Scientist: The target is a phage tail assembly chaperone from Roseobacter, or possibly one domain of it: MFKIEKEPKFWAEVKVLTPIDDGHREDSFRARFKVQPAETVEQFDLGMNGEDMAEFLRTTVVDLSDIQDDDGKALPFSPELLNTMIGNYGARLAMINTYAAAVAKARAGN

The starting minibinder is: DDDEDERYYRVILRIARSLRRAIGQLGNGEFAGDPELVEFLEDQADEVIEAAQELERAYLRRRRRRQ

In silico complex, binder last:
Amino acid sequence: MFKIEKEPKFWAEVKVLTPIDDGHREDSFRARFKVQPAETVEQFDLGMNGEDMAEFLRTTVVDLSDIQDDDGKALPFSPELLNTMIGNYGARLAMINTYAAAVAKARAGN
Amino acid sequence: DDDEDERYYRVILRIARSLRRAIGQLGNGEFAGDPELVEFLEDQADEVIEAAQELERAYLRRRRRRQ
């Protein structure tokens, strides 16, 4: 069997630790990532350059779910919502970690 | 293919190691005083490192089988 997968996509749970007044709360949301070729990922300095982190996420995250506003209403995916999540440094790092782990595990399992 | 798998584990491993170093530096500065947050982020990066190493092992097993 032969299959061409130009832009495969996947959902993953992104776990974030949120500081609160007296400790921490583990929160999560779901992000849909497109799988980038290794050559594309190589263009970004994802550990040391915040602009590269943001640009990678803007080109790689195609959907977000399980995010609410402060009234508890679900926020739909938008470029503005993604920029808000990228601006949260804990969420930014968690999204990159989640992407990297998921892609590595999927390729190892094949 | 093999070339893509080899490039992938190297790229992912580089990312995870760079992130772990950056998180450690934040633990000495911006996140100083919040070791639980630093540990949480470091654990996530360590999970990526472990996944990349498993990908490397899988690649090497496949390469040996083809020789």

Colleague: All structures and outcomes here are computed, and none is measured experimentally.

Scientist: What do E4R and E56R do to the binder?

Colleague: Together they are predicted to be neutral, so the starting design remains the current lead. Binder Glu4 hydrogen-bonds to the backbone of target Ala38, whereas arginine only grazes target Arg107. Position 56 stays off the target, and the salt bridge from binder Glu47 to target Lys105 disappears. These losses don't explain the unchanged outcome.

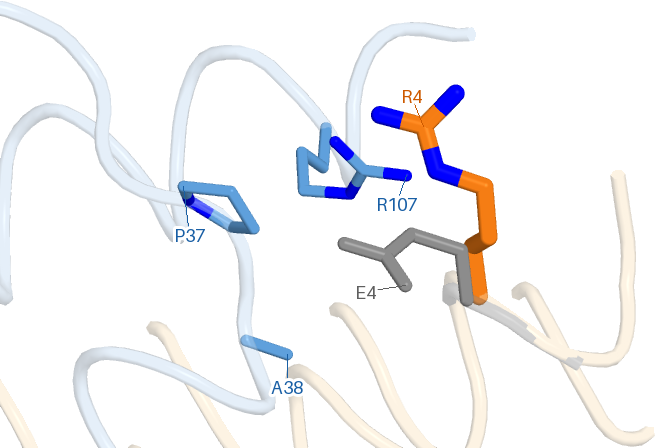
E4R near target Pro37, Ala38 and Arg107, with the old side chain gray, the new one orange and target residues blue. Dashes in these pictures mark polar contacts in a single prediction; some don't hold up in repeat predictions, and the text doesn't count them.

Scientist: And D5Q with A52S?

Colleague: That variant comes out behind in the prediction. Binder Asp5 forms a salt bridge with target Arg107, which uncharged glutamine cannot keep, and binder Glu4 loses its hydrogen bond too. Either residue at position 52 only brushes target Ala104, so the lost charge pair is the likelier cause.

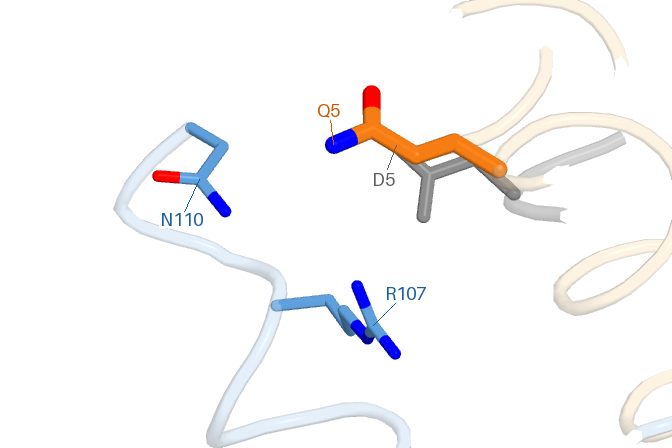
D5Q beside target Arg107 and Asn110.

Scientist: What about V48I and L55I?

Colleague: They are predicted to diminish binding sharply. Binder Val48 rests against target Asn97, Ala100 and Ala101, and binder Leu55 against target Arg107 and Ala108. With both isoleucines, the binder cannot be placed reliably. Side-chain shape may matter along this target helix, but neither replacement can be blamed individually.

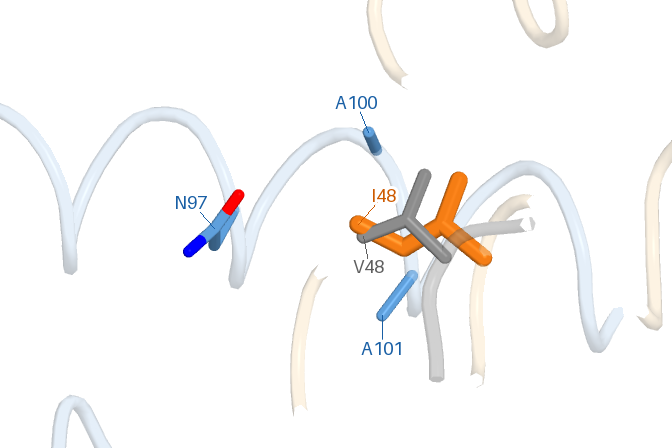
V48I with target Asn97, Ala100 and Ala101.

Scientist: How do Y8F and R62Y fare?

Colleague: The pair is predicted to be deleterious. Binder Tyr8 hydrogen-bonds to target Tyr99 and the Gln36 backbone. Phenylalanine, lacking the hydroxyl, loses those bonds and the contact with target Pro37 and Ala38, though it still meets Val103 and Arg107. Position 62 gives up only a faint contact, so the hydroxyl probably matters more.

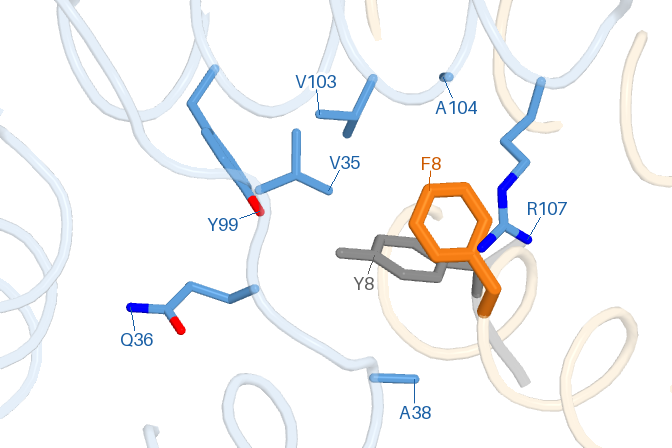
Y8F among target Gln36, Tyr99, Val103 and Arg107.

Scientist: What happens with L37Q?

Colleague: It is predicted to boost binding and becomes the current lead. Binder Leu37 hardly reaches target Leu17 and His24, while glutamine hydrogen-bonds to the Leu17 backbone. An amide plausibly suits the exposed backbone of this strand. Binder Gln44 and the Leu41 backbone also gain hydrogen bonds to target Asn97.

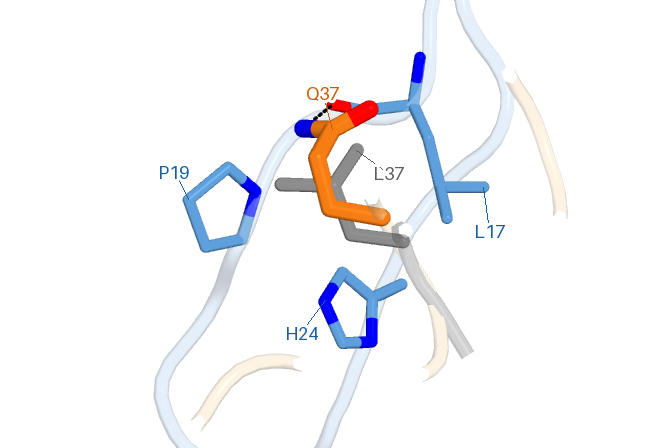
L37Q near target Leu17, Pro19 and His24.

Scientist: And F40D on top of that?

Colleague: The prediction puts it behind. Binder Phe40 lies across target Lys15, Val16, Leu17 and Glu26, but aspartate reaches only Leu17. A small charged group is probably a poor substitute for a broad ring covering these strands.

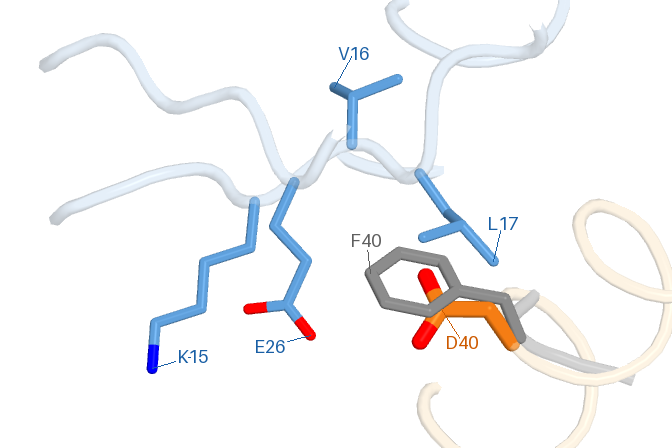
F40D with target Lys15, Val16, Leu17 and Glu26.

Scientist: What do L19T and A58V bring?

Colleague: This variant comes out ahead in the prediction, and both replacements join the current lead. Binder Leu19 contacts target Leu46, Gly47 and Ile96. Threonine instead meets target Leu93 and hydrogen-bonds to Asn97, which loses its bonds to binder Leu41 and Gln44. Binder Val58 settles against target Ala108, which alanine scarcely reaches. Either the polar bond or the fuller packing could be responsible.

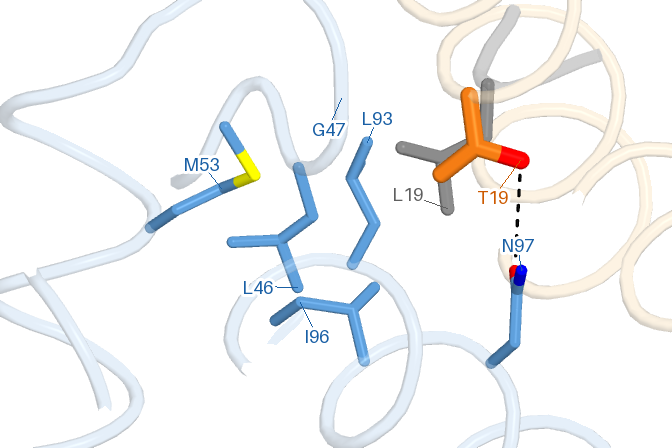
L19T among target Leu46, Gly47, Leu93, Ile96 and Asn97.

Scientist: How about S18E with R21D?

Colleague: They are predicted to diminish binding. Binder Ser18 hydrogen-bonds to target Asp45 and the Met48 backbone, whereas glutamate brings a negative charge close to Asp45, probably causing repulsion. Binder Arg21 leans on target Met48, a contact the shorter aspartate loses.

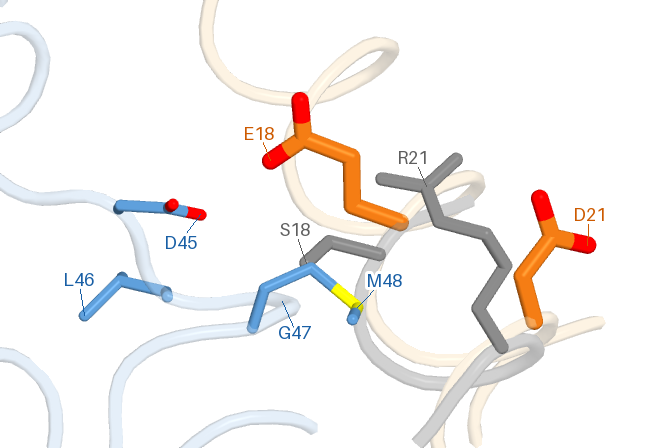
S18E and R21D beside target Asp45, Leu46, Gly47 and Met48.

Scientist: And Q25E with Q37L, which restores the leucine?

Colleague: The prediction is about level, so the current lead stays. Binder position 25 only skims target Met48 either way. Binder Leu37 gives up the backbone hydrogen bond but now nestles against target Leu17. That packing may compensate, so glutamine's advantage appears to depend on context.

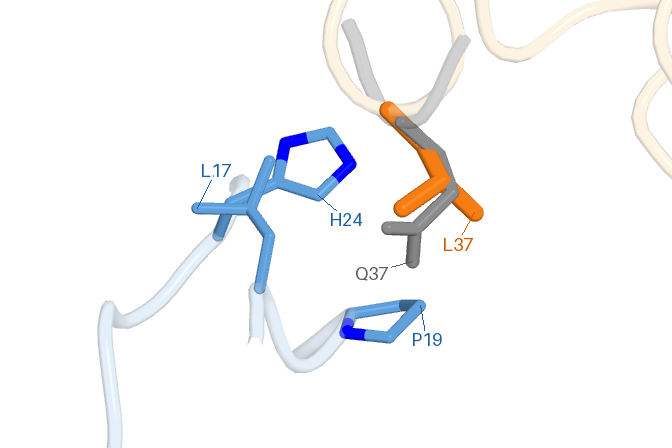
Q37L near target Leu17, Pro19 and His24.

Scientist: What does R14K do?

Colleague: It is predicted to be deleterious. Binder Arg14 lies along target Glu42 and hydrogen-bonds to its backbone, while lysine makes no lasting contact. Since the charge is unchanged, arginine's reach and hydrogen-bonding group seem to be what count.

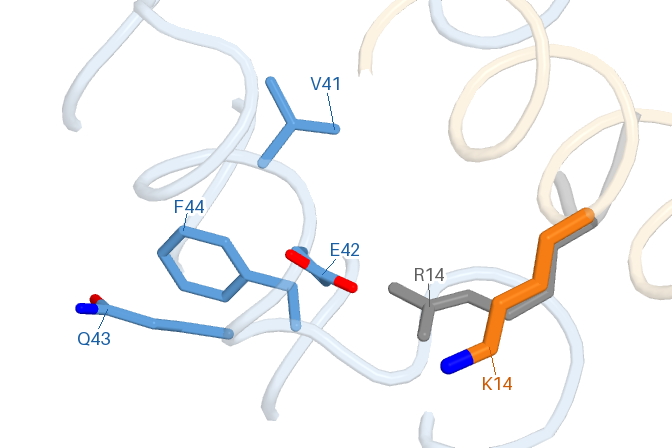
R14K with target Val41, Glu42, Gln43 and Phe44.

Scientist: What about E4K and R21S?

Colleague: That variant falls behind in the prediction. Binder Glu4 bonds to the target Ala38 backbone and lies against Arg107, and binder Arg21 contacts target Met48. Neither new residue holds on to the target, and binder Ser18 loses its hydrogen bonds as well. The cost could come from either site.

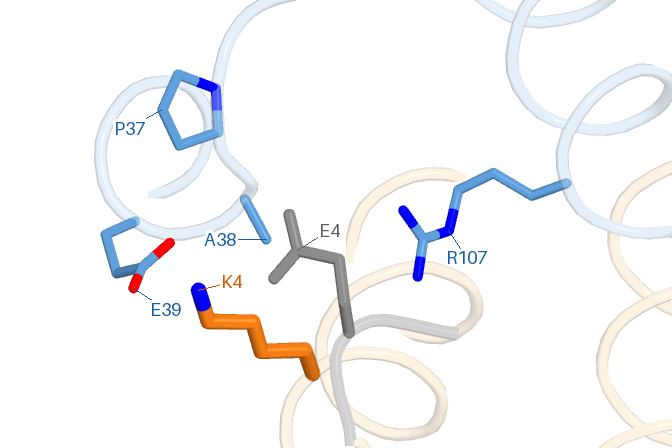
E4K near target Pro37, Ala38, Glu39 and Arg107.

Scientist: And D1S with T19S?

Colleague: Together they are predicted to diminish binding. Binder position 1 only grazes target Arg107, before and after. Binder Thr19 contacts target Leu93 and hydrogen-bonds to Asn97, whereas serine, without the methyl group, sits loosely and makes no such bond here. That loosening may contribute, though the replacements aren't separated.

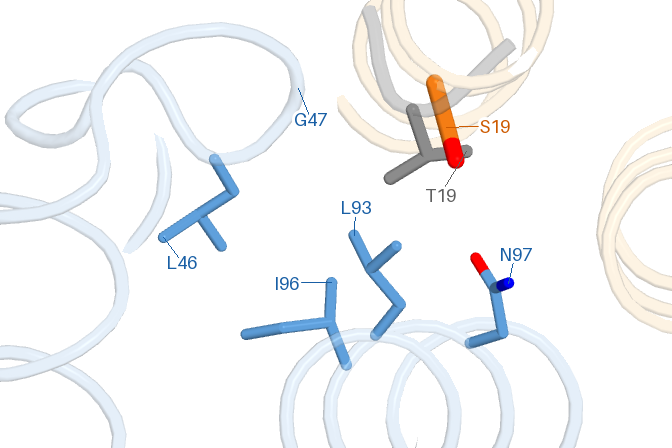
T19S among target Gly47, Leu93 and Asn97.

Scientist: How do D2L and Q53M fare?

Colleague: They are predicted to be beneficial, and both enter the current lead. Neither binder position has a persistent target contact, before or after. Elsewhere, binder Glu4 and Thr19 fit more closely against target Ala38 and Asn97, respectively, while binder Arg7 loses its salt bridge to target Glu39. The contacts don't clearly explain the gain.

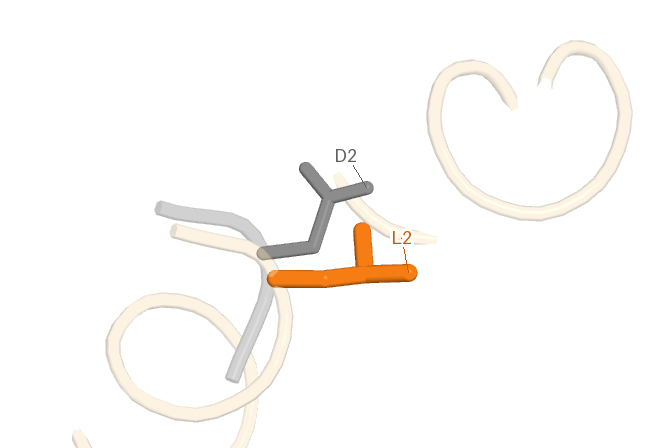
D2L, with no target residue close enough to be drawn.

Scientist: What does E4A do alone?

Colleague: It comes out behind in the prediction. Alanine loses binder Glu4's hydrogen bond to the target Ala38 backbone and hardly reaches Arg107. The bond from binder Tyr8 to target Tyr99 also goes, suggesting that glutamate helps seat this end of the helix.

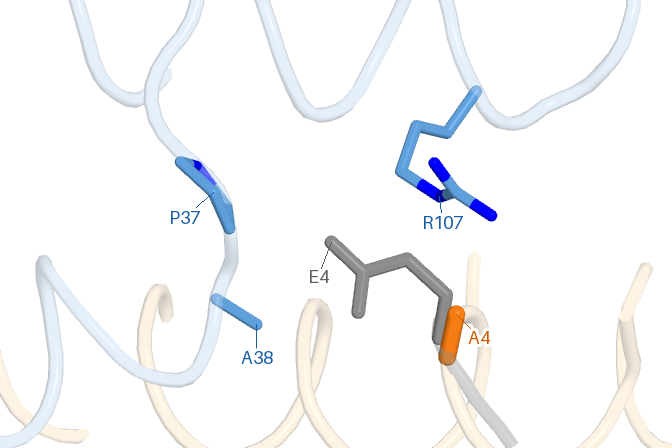
E4A near target Pro37, Ala38 and Arg107.

Scientist: And E4Y with V58S?

Colleague: The pair is predicted to be strongly deleterious. Binder Tyr4 keeps contact with target Arg107 but lacks glutamate's bond to Ala38. Binder Ser58 only brushes target Ala108, where valine fits snugly, and binder Ser18 loses its hydrogen bonds. Loosening both helices at once may explain the large drop.

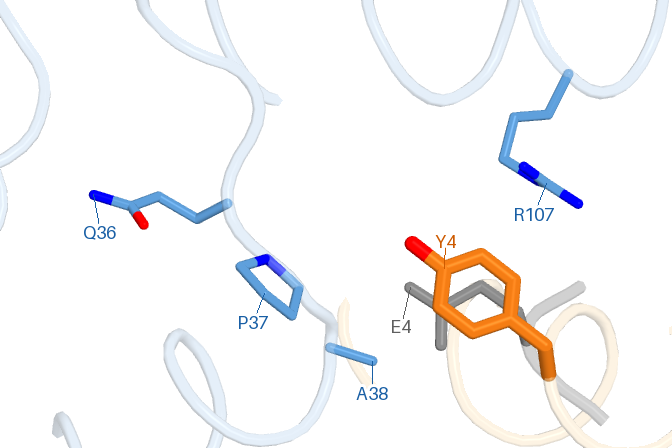
E4Y with target Gln36, Pro37, Ala38 and Arg107.

Scientist: What about T19S with V48L?

Colleague: Predicted binding is essentially unchanged, and the current lead stands. Binder Ser19 loses threonine's packing against target Leu93 and Asn97, but this time keeps the Asn97 hydrogen bond. Binder Leu48 covers target Asn97, Ala100 and Ala101, as valine does. So the bond may matter more than the methyl group, and position 48 can accept a larger residue.

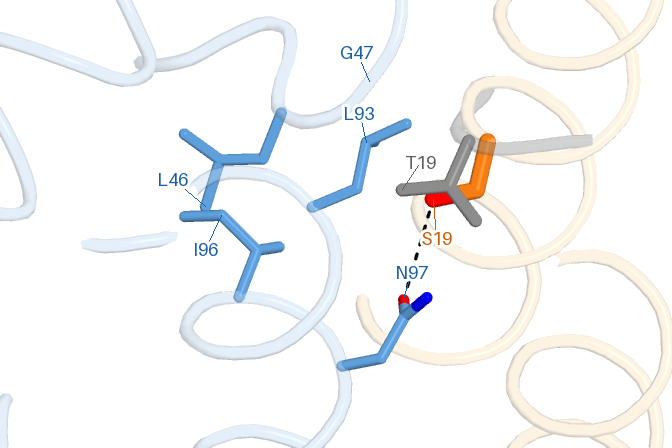
T19S near target Leu93, Ile96 and Asn97.

Scientist: How do I15S and F40P turn out?

Colleague: They are predicted to diminish binding. Binder Ile15 spans target Leu46 and Ala100, while serine reaches only Leu46. Binder Pro40 touches target His24 instead of the strand surface that phenylalanine covers. Both replacements shed hydrophobic bulk, and proline may also distort the helix.

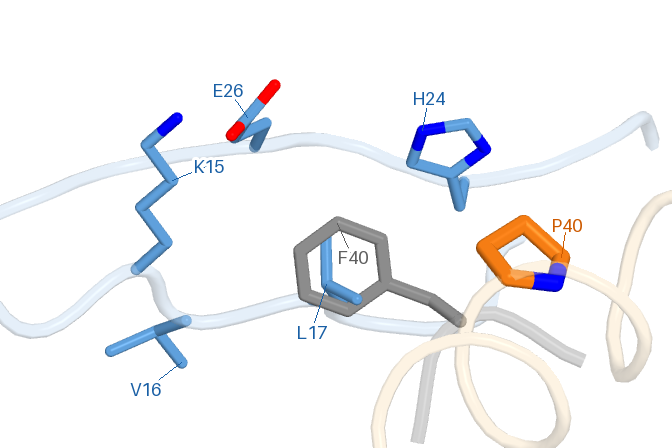
F40P with target Lys15, Val16, Leu17, His24 and Glu26.

Scientist: And S18A?

Colleague: The prediction places it behind. Alanine sits against target Gly47 but cannot make binder Ser18's hydrogen bonds to target Asp45 and the Met48 backbone. With only a hydroxyl removed, those bonds are the likely explanation.

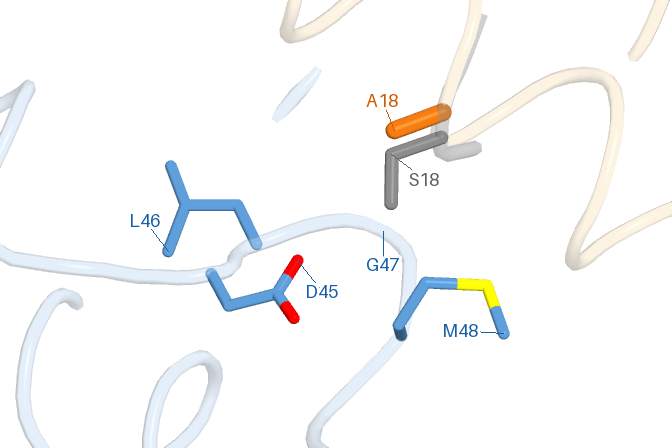
S18A beside target Asp45, Gly47 and Met48.

Scientist: Which design is best overall?

Colleague: The one carrying D2L, L19T, L37Q, Q53M and A58V, which comes out far ahead of the start, with a confidently predicted interface: DLDEDERYYRVILRIARSTRRAIGQLGNGEFAGDPEQVEFLEDQADEVIEAAMELERVYLRRRRRRQ

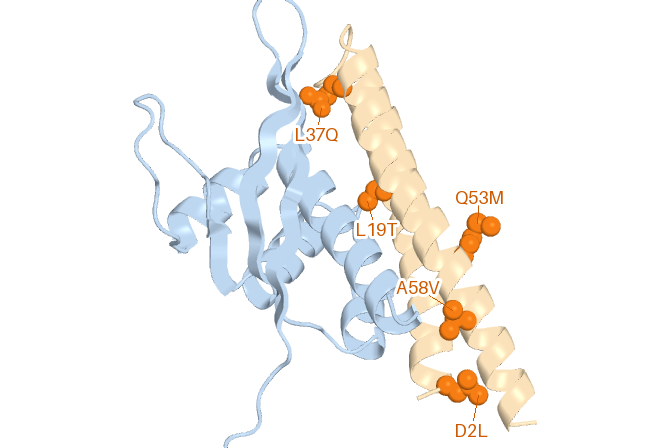
The final complex, with the target pale blue, the binder pale orange and side chains that differ from the start as orange spheres.

Scientist: So what does this target want from a binder?

Colleague: On the binder's first helix, the predictions favor specific polar partners. Glu4 bonds to the target Ala38 backbone, Asp5 pairs with target Arg107, Tyr8 bonds to target Gln36 and Tyr99, and Arg14 reaches target Glu42. Small hydroxyl residues suit position 18, by target Asp45 and Met48, and position 19, by target Asn97.

They also favor hydrophobic cover: binder Ile15 against target Leu46 and Ala100, Phe40 over the target's strands, and Val48, Leu55 and Val58 along the target helix from Asn97 to Ala108. Glutamine suits binder position 37, though leucine can serve there, as it can at 48.

They disfavor removing the hydroxyl at binder position 18 or shortening Glu4 to alanine, lysine at 14, and aspartate at 40. Paired replacements also warn against phenylalanine at 8, a negative charge facing target Asp45, serine at 15 or 58, proline at 40, and isoleucine at both 48 and 55.